The target is a BACON domain-containing protein from Bacteroidota.

Target sequence: MKTRKKKITSLFILTMISLAFTACSKDDGGSDNVPNASVHKMILKAETSGSTIHHILYGYDDEMTSVSGISETSWTSQEIVLPENASVANFTANAVGVNDASTLKLQIFIDGVLKKEEVGTGTILSVRTHHNLR

Starting antibody Fv, numbered sequentially along each chain: VH: QITLKESGPTLVKPTQTLTLTCTFSGFSLDEEFYLDSWIRQPPGKALEWLALILFEDLVKNNPSLKSRLTVTKDTSKNQVVLTMTNMDPVDTATYYCARRDAQTGFAYWGQGTLVTVSS VL: DIQMTQSPSSLSTSVGDRVTITCRASQGIREYLAWYQQKPGKAPKLLIYEASYLQSGVASRFSGSGSGTDFTFTISSLQPEDVATYFCQQDRNIPWTFGQGTKLEIK

Structure prediction before any mutation:
Amino acid sequence: MKTRKKKITSLFILTMISLAFTACSKDDGGSDNVPNASVHKMILKAETSGSTIHHILYGYDDEMTSVSGISETSWTSQEIVLPENASVANFTANAVGVNDASTLKLQIFIDGVLKKEEVGTGTILSVRTHHNLR
Amino acid sequence: QITLKESGPTLVKPTQTLTLTCTFSGFSLDEEFYLDSWIRQPPGKALEWLALILFEDLVKNNPSLKSRLTVTKDTSKNQVVLTMTNMDPVDTATYYCARRDAQTGFAYWGQGTLVTVSS
Amino acid sequence: DIQMTQSPSSLSTSVGDRVTITCRASQGIREYLAWYQQKPGKAPKLLIYEASYLQSGVASRFSGSGSGTDFTFTISSLQPEDVATYFCQQDRNIPWTFGQGTKLEIK
Repeated sequence: MKTRKKKITSLFILTMISLAFTACSKDDGGSDNVPNASVHKMILKAETSGSTIHHILYGYDDEMTSVSGISETSWTSQEIVLPENASVANFTANAVGVNDASTLKLQIFIDGVLKKEEVGTGTILSVRTHHNLR
Repeated sequence: QITLKESGPTLVKPTQTLTLTCTFSGFSLDEEFYLDSWIRQPPGKALEWLALILFEDLVKNNPSLKSRLTVTKDTSKNQVVLTMTNMDPVDTATYYCARRDAQTGFAYWGQGTLVTVSS
Repeated sequence: DIQMTQSPSSLSTSVGDRVTITCRASQGIREYLAWYQQKPGKAPKLLIYEASYLQSGVASRFSGSGSGTDFTFTISSLQPEDVATYFCQQDRNIPWTFGQGTKLEIK
């Protein structure tokens, strides 16, 4: 097995993405053997105690996305489709605390279920967490 | 690929101020994500974390050093600078600059520079 | 500050042997512990992060385990190039603190 280098894709959020979600869909009673039923969906959440998040790094295995140029007190990812062979989900954030009691909480949800939560405290908040998918 | 190199004097006298410069090579798109730090190691002793800098002006020093430390970062020069006042023979150590990787830990280190404090 | 205490402080053993080094934190640090290797005259090299994850490019004979306050570092089969000093580091709370090191030698 060869060692893989990390690949980081940078995103700068200059404007809010359109929020018009279509509540579509419909229920179709598919068969029991739906192809790719083993893929997973991930949502990531970062919440502060009123502090400012400046940088998010997230993804799986070597496929990472960097989000910078933000100044938010909380952040939630779009839904992330995890490939069947993904082995670890990763989530890291940097924030600036207003005092030594300031907190930054990171949460990893897989298929709507909270799988991991990590909390840091202080004026410099660099919190990371991960979840093994296999 | 990121590399780091410390530069500055190798001999200082007691009470003098030490200034060390860490120069980074290699660009990273997530530069704002690293916690650049100064770490020292007295001969034969444990590593001691001295300070970190996040962004250009957000600094946290090890409380044991009682504000003897000033750290600045100049992103236009790819440099982080440590200034340490009132040097004493007990401050004789190898001084490293290091980057804490967002995912793991201190994955990137300079080669270190031995600073001797003696009269 | 969180104190990190390593045991043993030195160890001399044979090529091929299993090596075990322990690290104890003075208070709980969950899994936020790293292991470093340092050869004479060189900077530390990160081997293990978050107690049990192998850093990229590090040989699979190195491993770590533990959580809370008690941690173990293992070399499954000692090689000649593994002669070095090994340090643990808690990565939970600033100031980040290091163990005093374990010097590993070959008989």

The structures and binding effects here are computed, not measured, and may be mistaken.

## VH position 59

What happens when VH Val59, in CDR-H2, becomes Thr? Predicted binding is improved, and this mutant becomes the incumbent, the design to beat. Thr swaps a methyl for a hydroxyl, but both residues only graze target Ile124, so the contacts do not explain the gain.

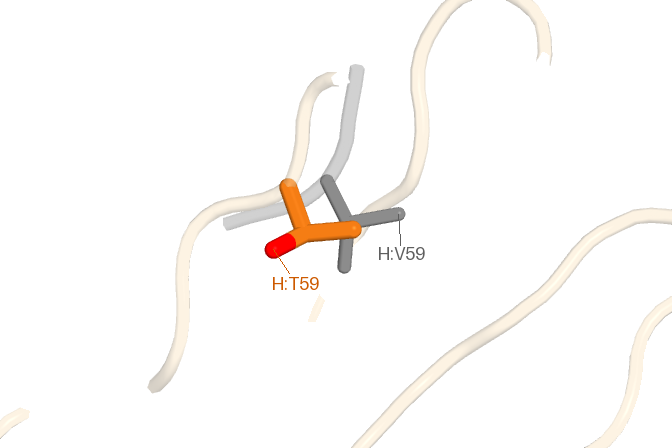
VH Val59 to Thr, old side chain gray and new orange, with no target residue (blue in other close-ups) near enough to draw. In every panel, a dashed line is a polar contact in that particular model; the text goes by what most predictions agree on, which may be fewer bonds.

## VH position 103

Does shortening VH Gln103 to Asn in CDR-H3 matter? The replacement is predicted to be tolerated, and the incumbent stays. Either amide rests against target Leu57. The binder shifts, gaining some polar contacts and losing others, which may balance out.

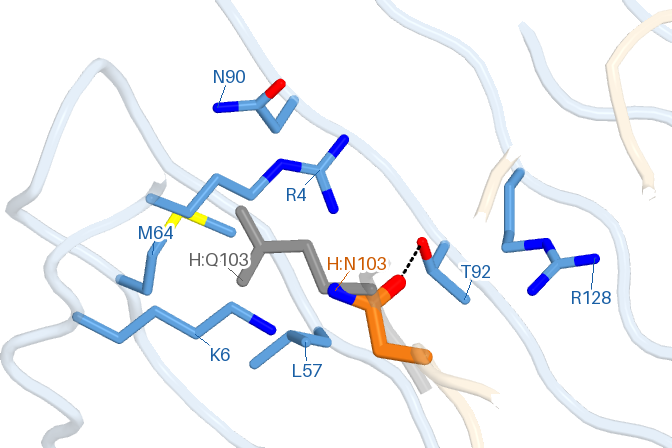
VH Gln103 to Asn, with target residues including Leu57, Asn90 and Thr92.

## VL position 52

What does a ring do in CDR-L2, with VL Ser52 to Tyr? Predicted binding is essentially unchanged, so Ser remains. Although the pose moves, neither residue keeps a lasting contact with the target, and the added bulk apparently has nothing to engage.

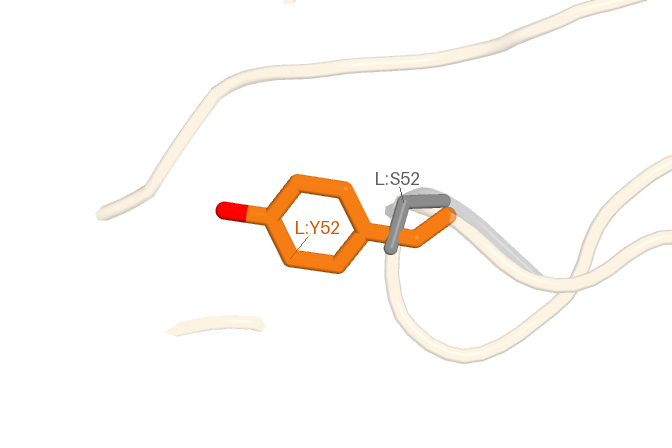
VL Ser52 to Tyr, with the old binder superimposed on the new pose and no target residue within range.

## VH position 104

How does VH Thr104 to Gln fare in CDR-H3? Computed binding goes down, and Thr is kept. Thr makes a backbone hydrogen bond with target Arg128, whereas Gln finds no stable partner, and VH Arg100 also loses its bond to target Ser126. The short, branched Thr may help hold the loop in shape.

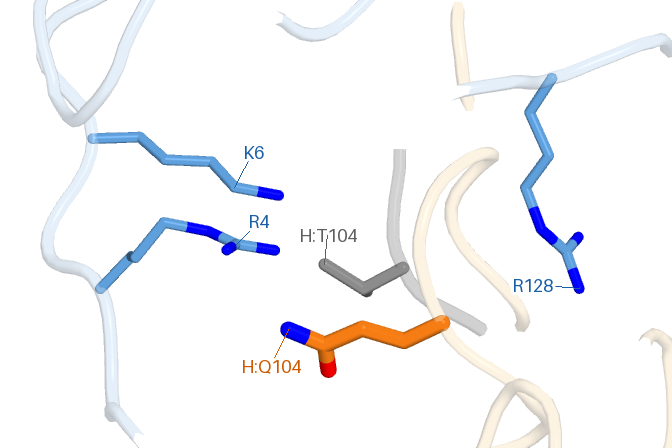
VH Thr104 to Gln, with target Arg4, Lys6 and Arg128.

## VH position 54

Suppose VH Leu54 is trimmed to Ala in CDR-H2: what follows? This is expected to enhance affinity greatly, and the mutant takes over as incumbent. Leu only brushes target Val96 and Ile124, and Ala brushes Ile124 alone. The binder resettles, however, giving up some contacts while neighbouring VH Phe55 gains packing against target His55 and Asn94. Removing bulk plausibly lets that ring sit closer.

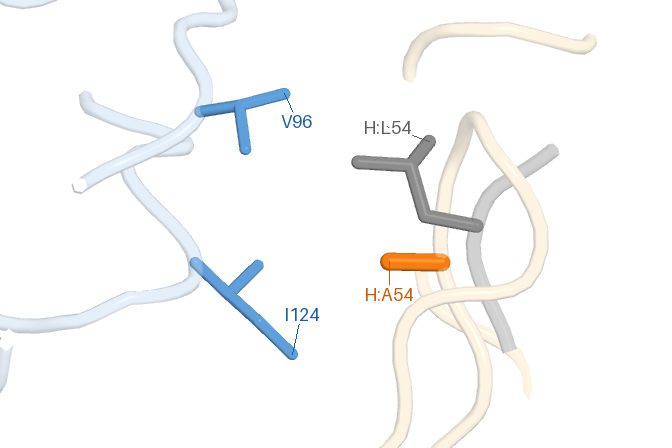
VH Leu54 to Ala, with target Val96 and Ile124.

## VH position 58

Can the target tell isomers apart, as in VH Leu58 to Ile? The replacement is predicted to impair binding, so Leu stays. Both lie against target Val96 and Ile124, but with Ile, VH Phe55 loses its contact with target His55. Branching nearer the backbone may disturb the fit of CDR-H2.

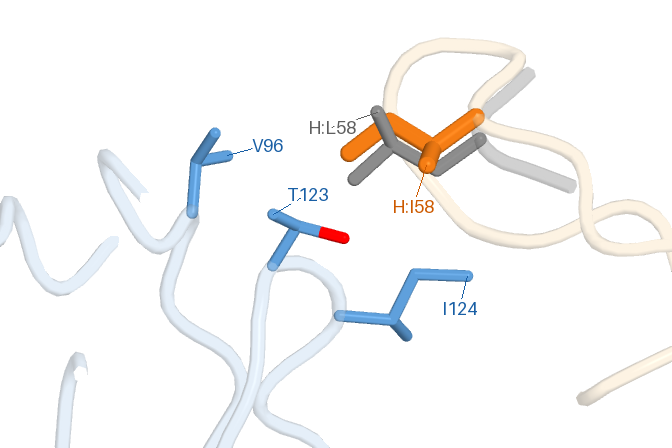
VH Leu58 to Ile, with target Val96, Thr123 and Ile124.

## Charge at VL position 50

What comes of neutralizing CDR-L2's VL Glu50 to Gln? Computed binding holds about level, and the incumbent keeps Glu. The salt bridge to target Arg128 and the hydrogen bond to target His130 disappear, while packing against His130 survives. Those polar bonds may add little overall, perhaps because forming them means shedding water.

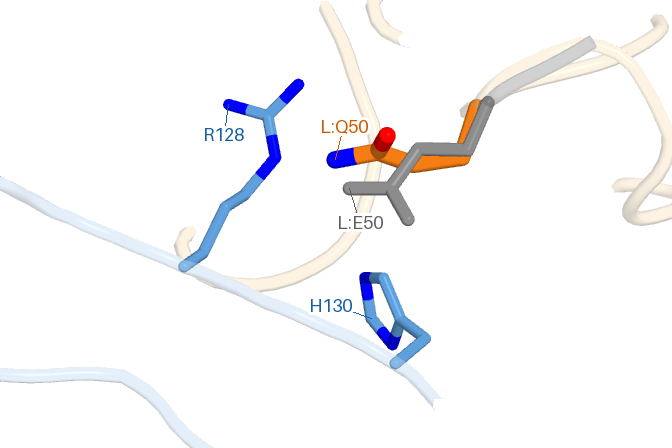
VL Glu50 to Gln, with target Arg128 and His130.

## VH position 55

And if VH Phe55 changes to Thr in CDR-H2? That is predicted to be severely damaging, and Phe is retained. The ring touches target His55, Asn94, Ala95, Val96 and Leu125, a patch that small, polar Thr probably cannot cover. The mutant cannot be placed reliably on the target, so its contacts are unknown.

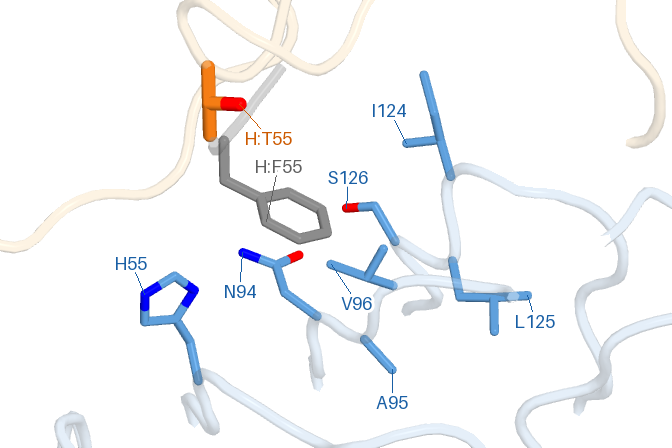
VH Phe55 to Thr, overlaid on the earlier design's pose, with target residues including His55, Asn94 and Val96.

## VL position 32

What about trading a ring for a charge in CDR-L1, VL Tyr32 to Lys? Computed binding goes up, making this mutant the incumbent. Tyr packs against target Glu118 and hydrogen-bonds to it. Lys keeps the packing, forms a salt bridge there and bonds to the backbone of target Arg128. A flexible, positive side chain seems to suit this acidic spot, despite some packing lost by VH.

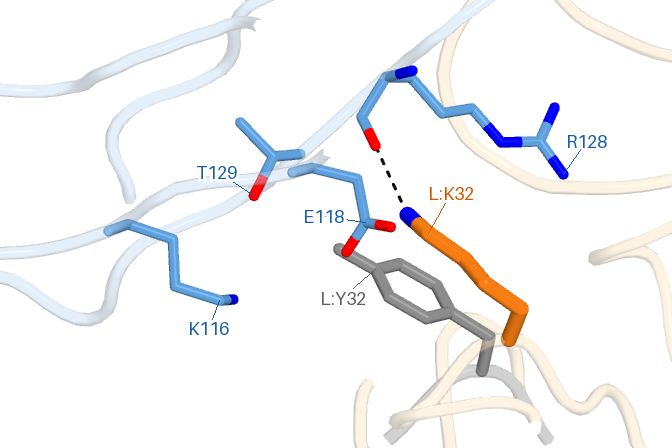
VL Tyr32 to Lys, with target Lys116, Glu118, Arg128 and Thr129.

## VL position 49

Does removing a framework hydroxyl, VL Tyr49 to Phe, make a difference? Predicted binding is about the same, and Tyr stays. Both rings lean on target His130, suggesting that the hydroxyl contributes little.

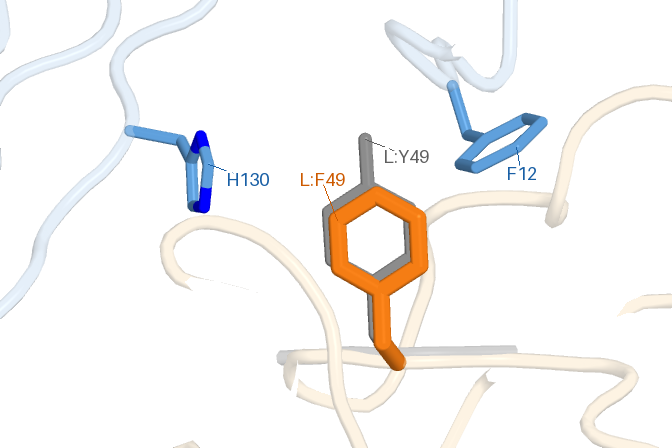
VL Tyr49 to Phe, with target Phe12 and His130.

## Size at VL position 50

How does the interface respond to VL Glu50 to Trp? The replacement is expected to reduce affinity sharply and is not carried forward. Trp still touches target His130, but the salt bridge to target Arg128 goes, the pose shifts and CDR-H3 contacts rearrange. Since Gln gives up that bridge with little effect, albeit in an earlier incumbent, bulk is the likelier cause.

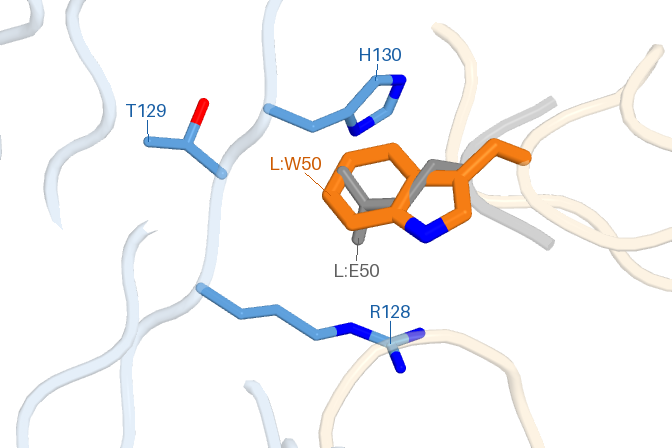
VL Glu50 to Trp, with target Arg128, Thr129 and His130.

## VH position 57

What is the effect of VH Asp57 to Asn in CDR-H2? It is predicted to be tolerated, leaving the incumbent in place. Neither residue engages the target consistently, which probably explains why the charge matters little.

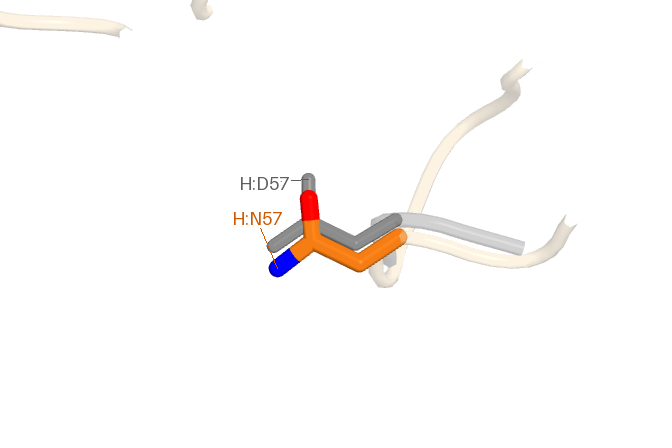
VH Asp57 to Asn, with no target residue close enough to show.

## VH position 52

Where does VH Leu52 to Pro, also in CDR-H2, lead? Predicted binding is greatly reduced, so Leu remains. Pro actually packs against target Ile124, which Leu only skims. Yet the binder moves, and although CDR-H3 gains polar contacts, VH Phe33, Ala54 and Phe55 each lose some packing. Proline's constrained backbone may distort the loop.

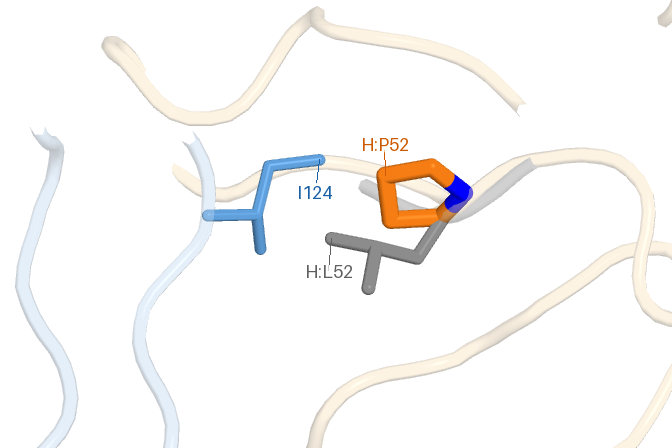
VH Leu52 to Pro beside target Ile124, with the old binder superimposed on the new pose.

## VH position 60

What if CDR-H2 turns more hydrophobic through VH Lys60 to Leu? Computed binding goes down steeply, and the incumbent stands. Lys forms a salt bridge with target Asp100, hydrogen-bonds to target Thr123 and lies against target Ile124. Leu preserves only the packing, and the pose shifts, so the charged tip appears to be an anchor.

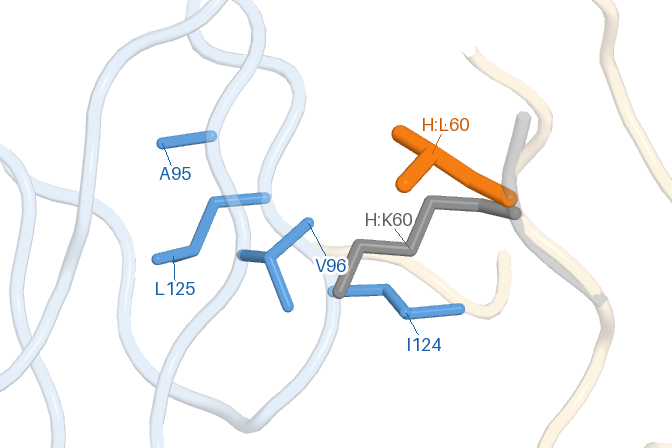
VH Lys60 to Leu, with the old binder superimposed on the new pose and target Ala95, Val96, Ile124 and Leu125 shown.

## What the predictions favor

The best design of the series carries VH Val59 to Thr, VH Leu54 to Ala and VL Tyr32 to Lys, and its predicted binding is far better than the starting design's.

Its sequence: VH: QITLKESGPTLVKPTQTLTLTCTFSGFSLDEEFYLDSWIRQPPGKALEWLALIAFEDLTKNNPSLKSRLTVTKDTSKNQVVLTMTNMDPVDTATYYCARRDAQTGFAYWGQGTLVTVSS VL: DIQMTQSPSSLSTSVGDRVTITCRASQGIREKLAWYQQKPGKAPKLLIYEASYLQSGVASRFSGSGSGTDFTFTISSLQPEDVATYFCQQDRNIPWTFGQGTKLEIK

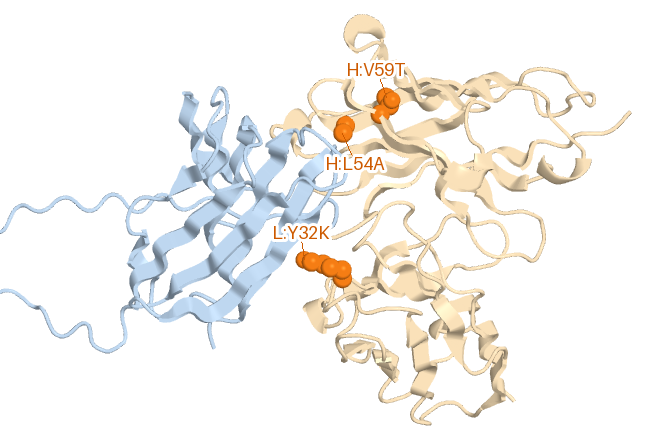
The whole final complex, target pale blue and binder pale orange, with side chains that differ from the start as orange spheres.

Against the target strands bearing His55, Val96 and Ile124, the predictions favor an aromatic ring at VH 55, Leu at VH 58 and a small residue at VH 54. They also prefer Thr at VH 104, beside target Arg128, and at VH 59, for unclear reasons.

The target's Asp100 and Glu118 are best matched here by Lys at VH 60 and VL 32, respectively. Target Arg128 pairs with VL Glu50 and the untested VL Asp91, although neutral Gln serves about as well at VL 50. Either Tyr or Phe at VL 49 suits target His130.

The models argue against stripping the ring from VH 55, exchanging the charge at VH 60 for Leu, crowding VL 50 with Trp or stiffening VH 52 with Pro.